The target is PmgR, from Enterobacteriaceae.

Target sequence: MWPFRRKYHYWLITFVTPTGGIRHVITRYRNKRLTLARILQAAIGEGLDTNCVVLPPSYLGKMTEAQANTEL

Starting nanobody, numbered sequentially: QWQLVESGGGLVQAGGSLRLSCTASGFFSGFLATGWYRQTAGNEREWVAFIFIDGSLQYADSVKGRFTISRDNAKNTVYLQMNSLKPEDTAVYYCAASAITRARVIKYWGQGTPVTVSS

A model of the two together, with the target as the first chain:
């Protein structure tokens, strides 16, 4: 039961592809920091790994997974 | 000038193991991650595994539990231990190093090392 009470810090990371397409990625972490390594992890996991531009990220708040599934 | 050099590819029977190495030759800095992609004929390169400067690891679902990525900083080398190999793992494996500079994701590629897994 403990996993359902766990809260994470959610971020919206936005990438612009070389062809001008826009990709939004929502990711979560145990602390509020969004480091360059974490941004790169998101890009690689989405296949957005070459010549993408990273727009300024947006912090979405601290919430449970259940809250995130309802509100994001 | 620096470059990424892969080694360790070859022919192996299904169920077998191989260890790939990726060594950075020359001077480099600013990379946030080093890892592996693979490419089969007629398809785009797909990411396989990455190790990040903060020590975190990332694996593609198709290789989780079978492949292990690790780093030896003293040798500027990243390893990919590939166990329980399947014919579907047959590909050219590319080392890649990634950074973010001025808000751009930049990637540098090695030359590739072929891996063939026979049934």
């Amino acid at each position: 039961m403990w996993p359902f009470r766990r809260k994470y810090h959610y971020w919206l990371i936005t990438f612009v592809t070389p062809t001008g397409g826009i990709r939004h990625v929502i990711t979560r972490y145990r602390n509020k920091r969004l480091t360059l390594a974490r941004i790169l992890q998101a890009a690689i996991g989405e296949g957005l790994d070459t010549n993408c531009v990273v727009l300024p990220p947006s912090y979405l708040g601290k919430m449970t997974e259940a809250q995130a599934n309802t509100e994001l | 000038q620096w470059q990424l050099v892969e080694s360790g590819g070859g022919l192996v029977q299904a169920g077998g193991s191989l260890r790939l190495s990726c060594t950075a030759s020359g001077f480099f800095s600013g990379f946030l991650a080093t890892g592996w992609y693979r490419q089969t004929a007629g398809n785009e390169r797909e990411w396989v595994a990455f190790i990040f400067i903060d020590g975190s690891l990332q694996y593609a679902d198709s290789v989780k539990g079978r492949f292990t990525i690790s780093r030896d900083n003293a040798k500027n080398t990243v390893y990919l231990q590939m166990n329980s190999l399947k014919p579907e793992d047959t590909a050219v494996y590319y080392c890649a190093a990634s950074a973010i500079t001025r808000a751009r994701v930049i990637k540098y590629w090695g030359q590739g090392t072929p891996v063939t897994v026979s049934s």

All structures and effects on binding here are computational predictions, not measurements.

## Design 1

Q: Does the binder's V105->I variant retain less affinity for the target than the starting design, our first reference?

A: No, it is predicted to hold more. This CDR3 residue keeps its backbone hydrogen bonds to target N51 and C52 and its contact with D49. Isoleucine also reaches target F15 and V54, and this added hydrophobic packing probably outweighs binder I100 losing target L40. The design becomes the reference.

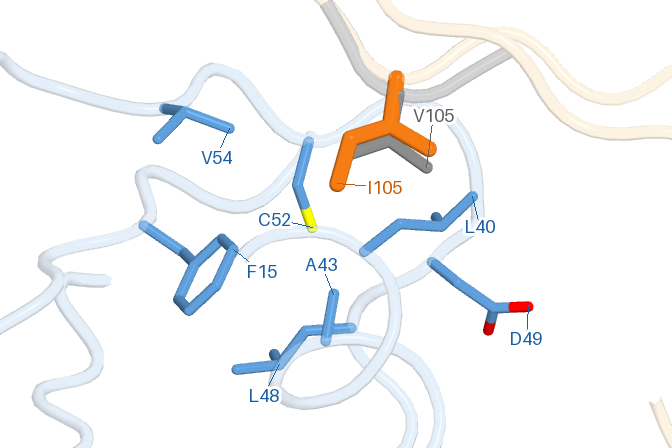
V105->I near target F15, D49, C52 and V54, with the old side chain gray, the new one orange and target residues blue. The close-ups each come from a single predicted structure, whose polar contacts are dashed; the text goes by what most predictions agree on, which may be fewer bonds.

## Design 2

Q: Could you tell me whether R104->V tends to improve or spoil binding?

A: It seems to do neither in the model. In CDR3, arginine's hydrogen bond to the backbone of target N51 gives way to valine packing against that residue, apparently an even trade. The reference stays.

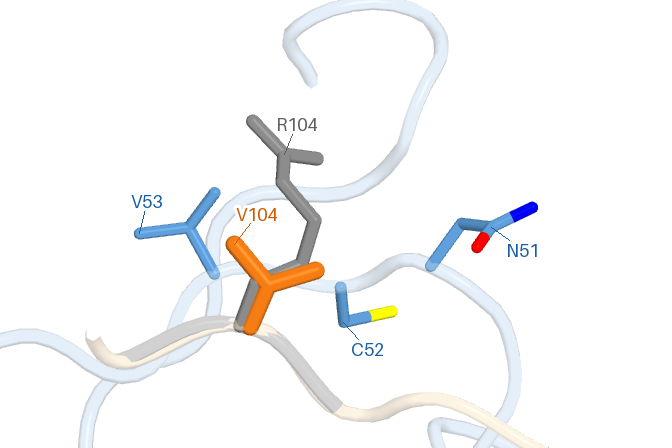
R104->V beside target N51, C52 and V53.

## Design 3

Q: Before I put R104->W on the order sheet, does it hurt binding?

A: Yes, predicted binding suffers. Tryptophan lies against target N51 and V53, and binder I100 regains target L40, but the hydrogen bond to N51 goes. Valine loses that bond harmlessly, so the bulky ring may fit poorly. R104 stays.

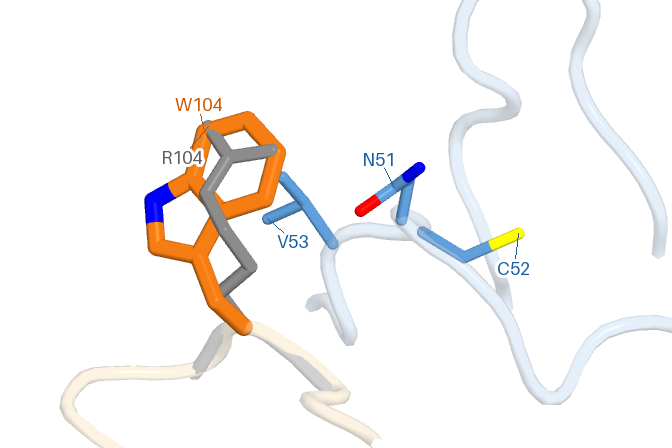
R104->W beside target N51, C52 and V53.

## Design 4

Q: Judge the L32->I variant: does binding drop?

A: No, it is predicted to hold steady. This CDR1 residue still meets target helix residues L36 and L40, and adds A37. Binder F52 gains target A37 and binder I105 gains target L40, while binder I100 loses target I39. The similar hydrophobic side chain seems to serve equally well, and the reference stands.

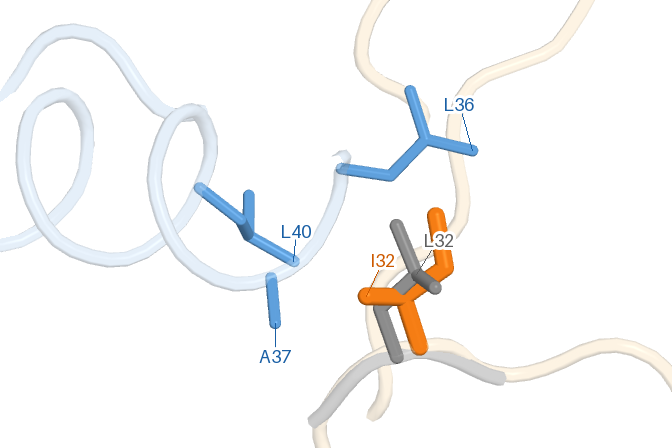
L32->I beside target L36, A37 and L40.

## Design 5

Q: Can I order D54->S with I105->T without worrying about losing binding?

A: No, predicted binding drops sharply. In the reference, CDR2's D54 only grazes target A37 and Q41, whereas binder I105 rests on target F15, D49 and V54. Polar threonine may suit that largely hydrophobic site poorly, but the variant cannot be placed reliably and neither edit is tested alone. Neither is kept.

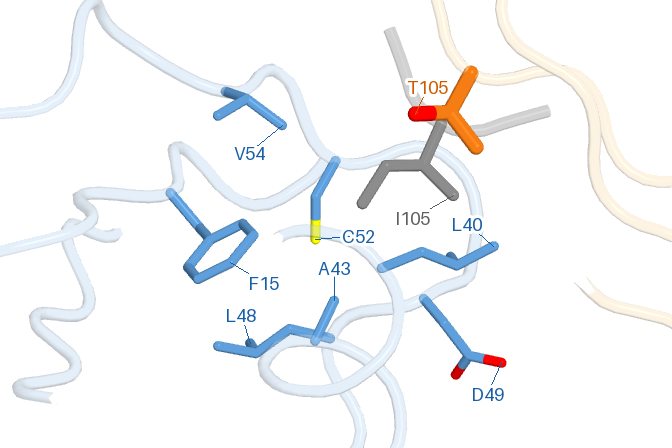
I105->T, laid onto the reference's pose, near target F15, D49 and V54.

## Design 6

Q: Does the S56->V variant retain less affinity than the reference?

A: No, it is predicted to hold more. In CDR2, serine's hydrogen bond to target Q41 becomes a packing contact, and binder D54 now bonds to Q41 instead. The glutamine thus gains cover while keeping a polar partner, a likely source of the improvement. This becomes the reference.

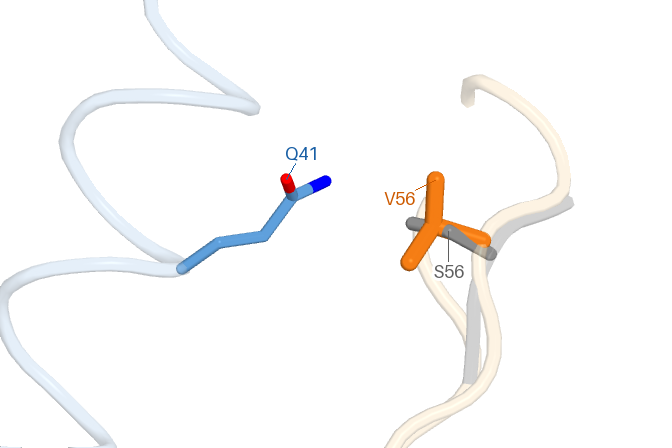
S56->V beside target Q41.

## Design 7

Q: Would you let me know whether R104->N tends to improve or spoil binding?

A: It tends to spoil it in the model. Arginine lies against target N51 and bonds to its backbone, while asparagine only brushes target C52 and V53. Binder I100 regains target L40, but asparagine seems to lack the compensating N51 contact that valine offers. R104 stays.

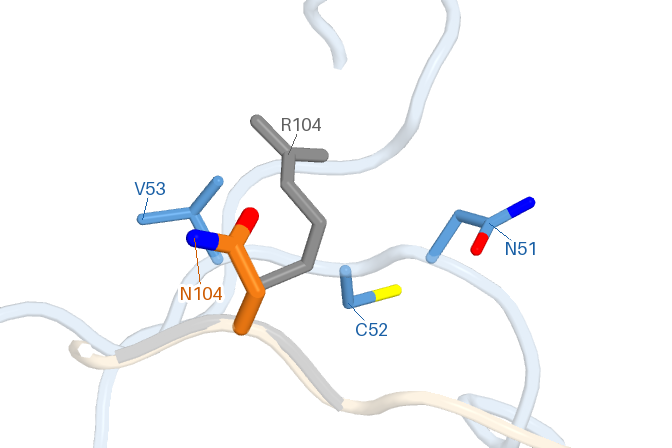
R104->N beside target N51, C52 and V53.

## Design 8

Q: Before I order I100->L with A103->H, tell me: do they hurt binding?

A: Yes, predicted binding suffers badly. In CDR3, residue 100 still touches target L36 and I39, and residue 103 keeps its backbone bond to target V54. Binder Q58 even gains a bond to the backbone of target Q41, and binder I105 reaches target L40. The contacts do not explain the loss, and both edits are discarded.

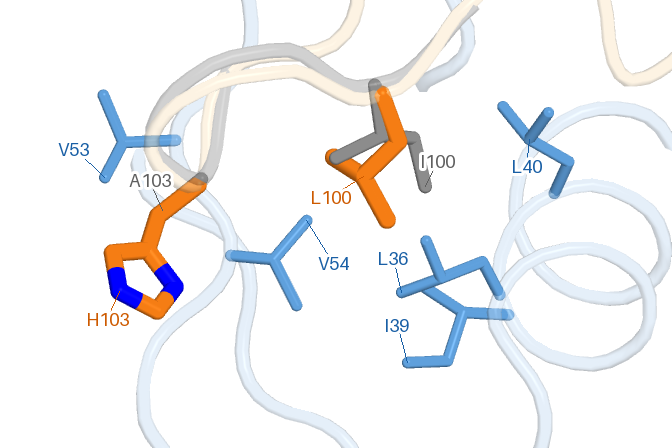
I100->L and A103->H near target L36, I39, L40 and V54.

## Design 9

Q: Judge A103->G with I106->H: does binding drop?

A: No, modelled binding holds steady. Glycine preserves the backbone bond to target V54, which needs no side chain. Binder I106 only skims target N51 and histidine makes no lasting contact, so little seems at stake there. The reference is unchanged.

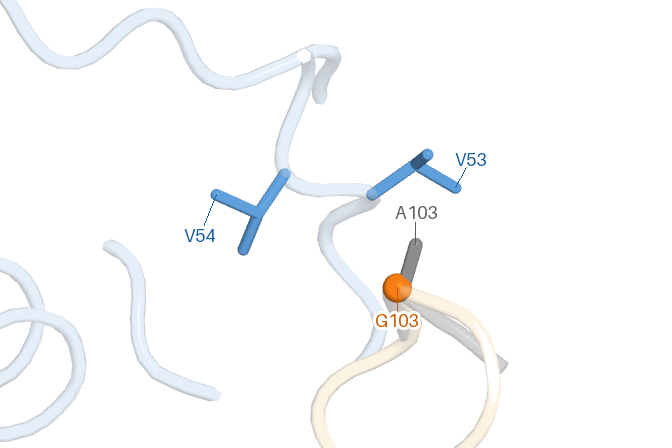
A103->G beside target V53 and V54.

## Design 10

Q: Can I order L32->F without fear of losing binding?

A: No, binding is expected to fall steeply. Phenylalanine still meets target L36 and L40, and binder I100 and I105 gain contact with L40, but binder D54 loses its bond to target Q41. The larger ring may shift how the binder sits on the helix. L32 stays.

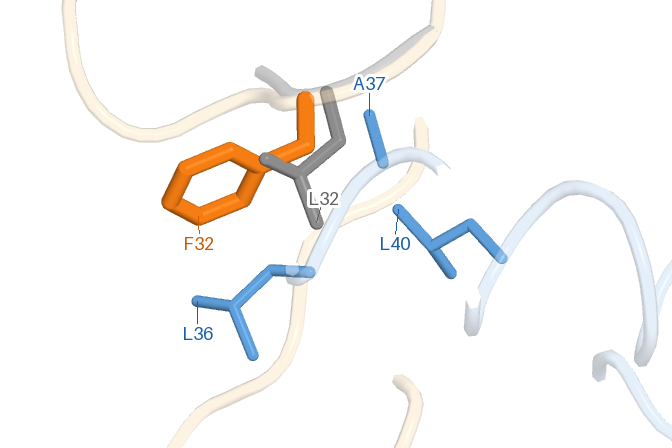
L32->F beside target L36, A37 and L40.

## Design 11

Q: Does F31->I with K107->G retain less affinity than the reference?

A: No, it is predicted to hold more. CDR1 residue 31 has no stable target contact either way. In CDR3, K107's salt bridge to target D49 disappears, and glycine only grazes target T50. Binder Y37 loses its hydrogen bond to D49, and binder I105 its packing there. Meanwhile binder Q58 bonds to the backbone of target Q41, and binder I100 reaches target L40. The binder may settle better against the helix, though neither edit can be credited alone. Both enter the reference.

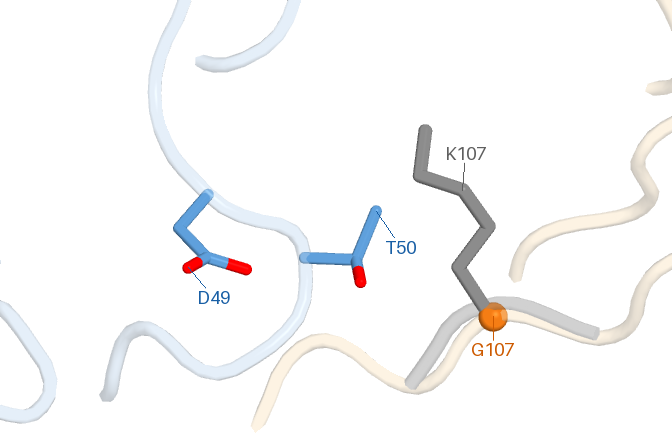
K107->G beside target D49 and T50.

## Design 12

Q: Could you say whether S98->L tends to improve or spoil binding?

A: It tends to improve it in the model. Serine in CDR3 touches target L40, while leucine spans L40 and I44, plausibly a better match for this hydrophobic helix face. Binder framework residue R45 also gains a salt bridge to target D49. This becomes the reference.

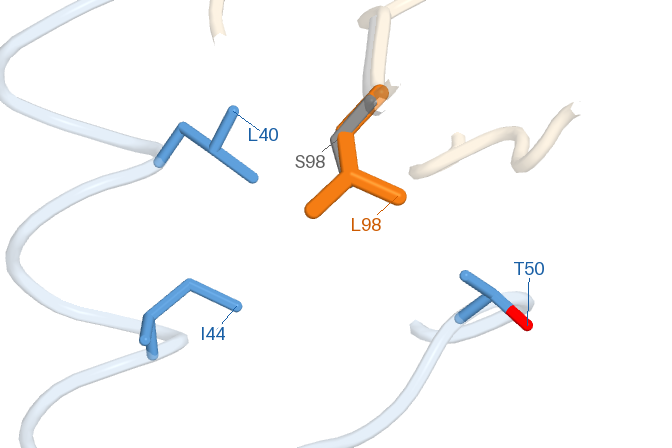
S98->L near target L40, I44 and T50.

## Design 13

Q: Before I put I105->F on the order sheet, does it hurt binding?

A: Yes, predicted binding suffers. Phenylalanine keeps isoleucine's backbone bonds and its contacts with target L40 and T50, adding A43, I44, D49 and C52. However, binder R104 loses its bond to the backbone of target N51. The ring may crowd the site despite touching more of it. I105 stays.

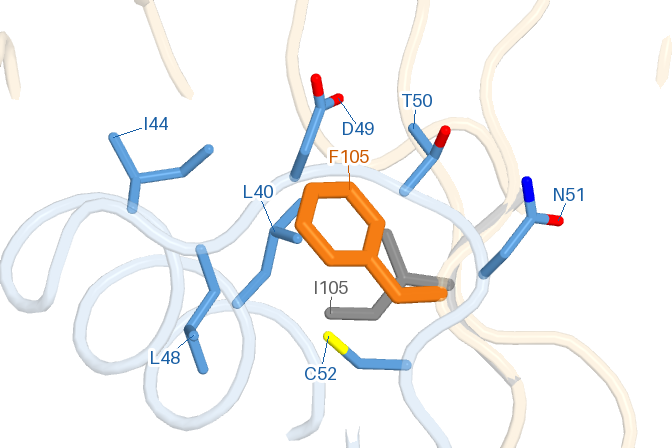
I105->F among target L40, I44, D49, T50 and C52.

## Design 14

Q: Judge L32->K with A103->V: does binding drop?

A: Yes, computed binding drops a long way. Valine keeps the backbone bond to target V54, but lysine hardly reaches target L40, where leucine nestles against L36 and L40. A charge on this hydrophobic patch is the likelier cause, although the edits are not separated. Neither is kept.

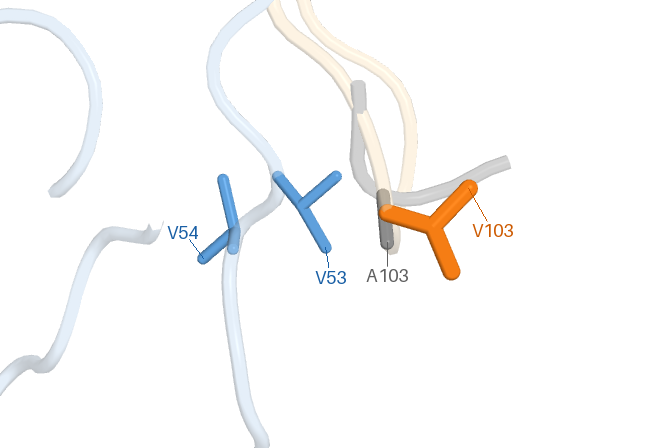
A103->V beside target V53 and V54.

## Design 15

Q: Can I order A103->W without worrying about losing binding?

A: Yes, binding is expected to hold steady. Tryptophan keeps the backbone bond to target V54 and adds packing against L36, I39 and V54, with no clear benefit. This suggests that the backbone matters most here. The reference keeps A103.

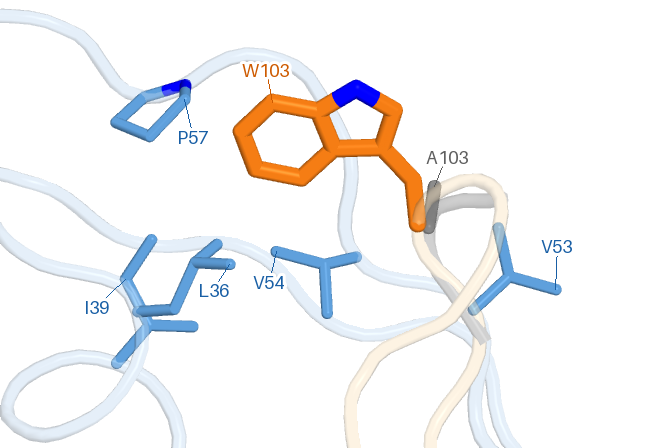
A103->W near target L36, I39 and V54.

## Design 16

Q: Does the I105->R variant retain less affinity than the reference?

A: Yes, it is predicted to retain far less. Isoleucine sits against target L40 and T50 while its backbone pairs with N51 and C52. With arginine, no reliable bound arrangement emerges, probably because a long, charged side chain does not suit this site. I105 stays.

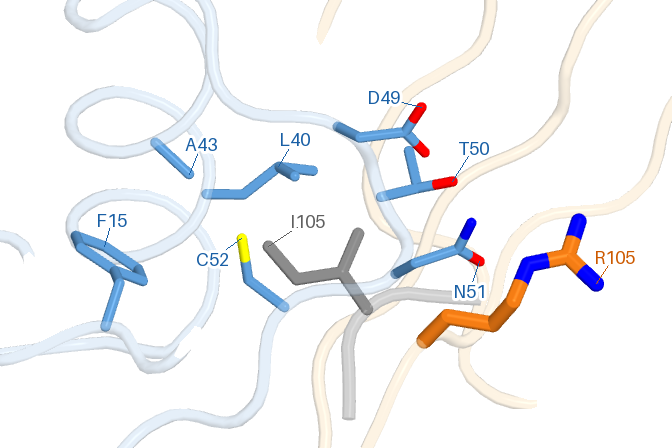
I105->R near target F15, L40, T50, N51 and C52.

## What the target wants

The best design carries F31->I, S56->V, S98->L, V105->I and K107->G, and is predicted to bind far better than the start.

Its sequence: QWQLVESGGGLVQAGGSLRLSCTASGFFSGILATGWYRQTAGNEREWVAFIFIDGVLQYADSVKGRFTISRDNAKNTVYLQMNSLKPEDTAVYYCAALAITRARIIGYWGQGTPVTVSS

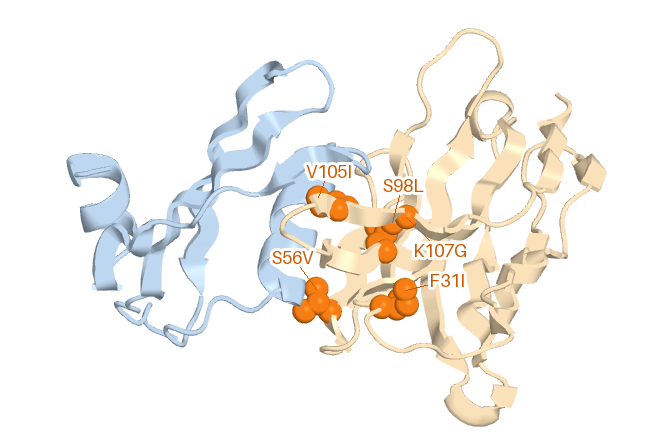
The final complex, with the target pale blue, the binder pale orange and side chains that differ from the start as orange spheres.

The predictions favor hydrophobic cover for target helix residues L36, I39, L40 and I44, supplied by binder L32, L98 and I100 and the aromatic W47, F50 and F52. Target Q41 is best served by packing from binder V56 alongside hydrogen bonds from D54 and Q58.

They also favor backbone pairing of binder residues 103 and 105 with target N51, C52 and V54. Position 103 accepts alanine or tryptophan, 104 accepts arginine or valine, and 105 does best with a medium-sized hydrophobic side chain, isoleucine. Binder R45 supplies the salt bridge to target loop residue D49, and binder K107 is dispensable, at least alongside F31->I.

The predictions argue against phenylalanine at binder position 32, phenylalanine or arginine at 105, and tryptophan or asparagine at 104. The pairs D54->S with I105->T, I100->L with A103->H, and L32->K with A103->V are also best avoided.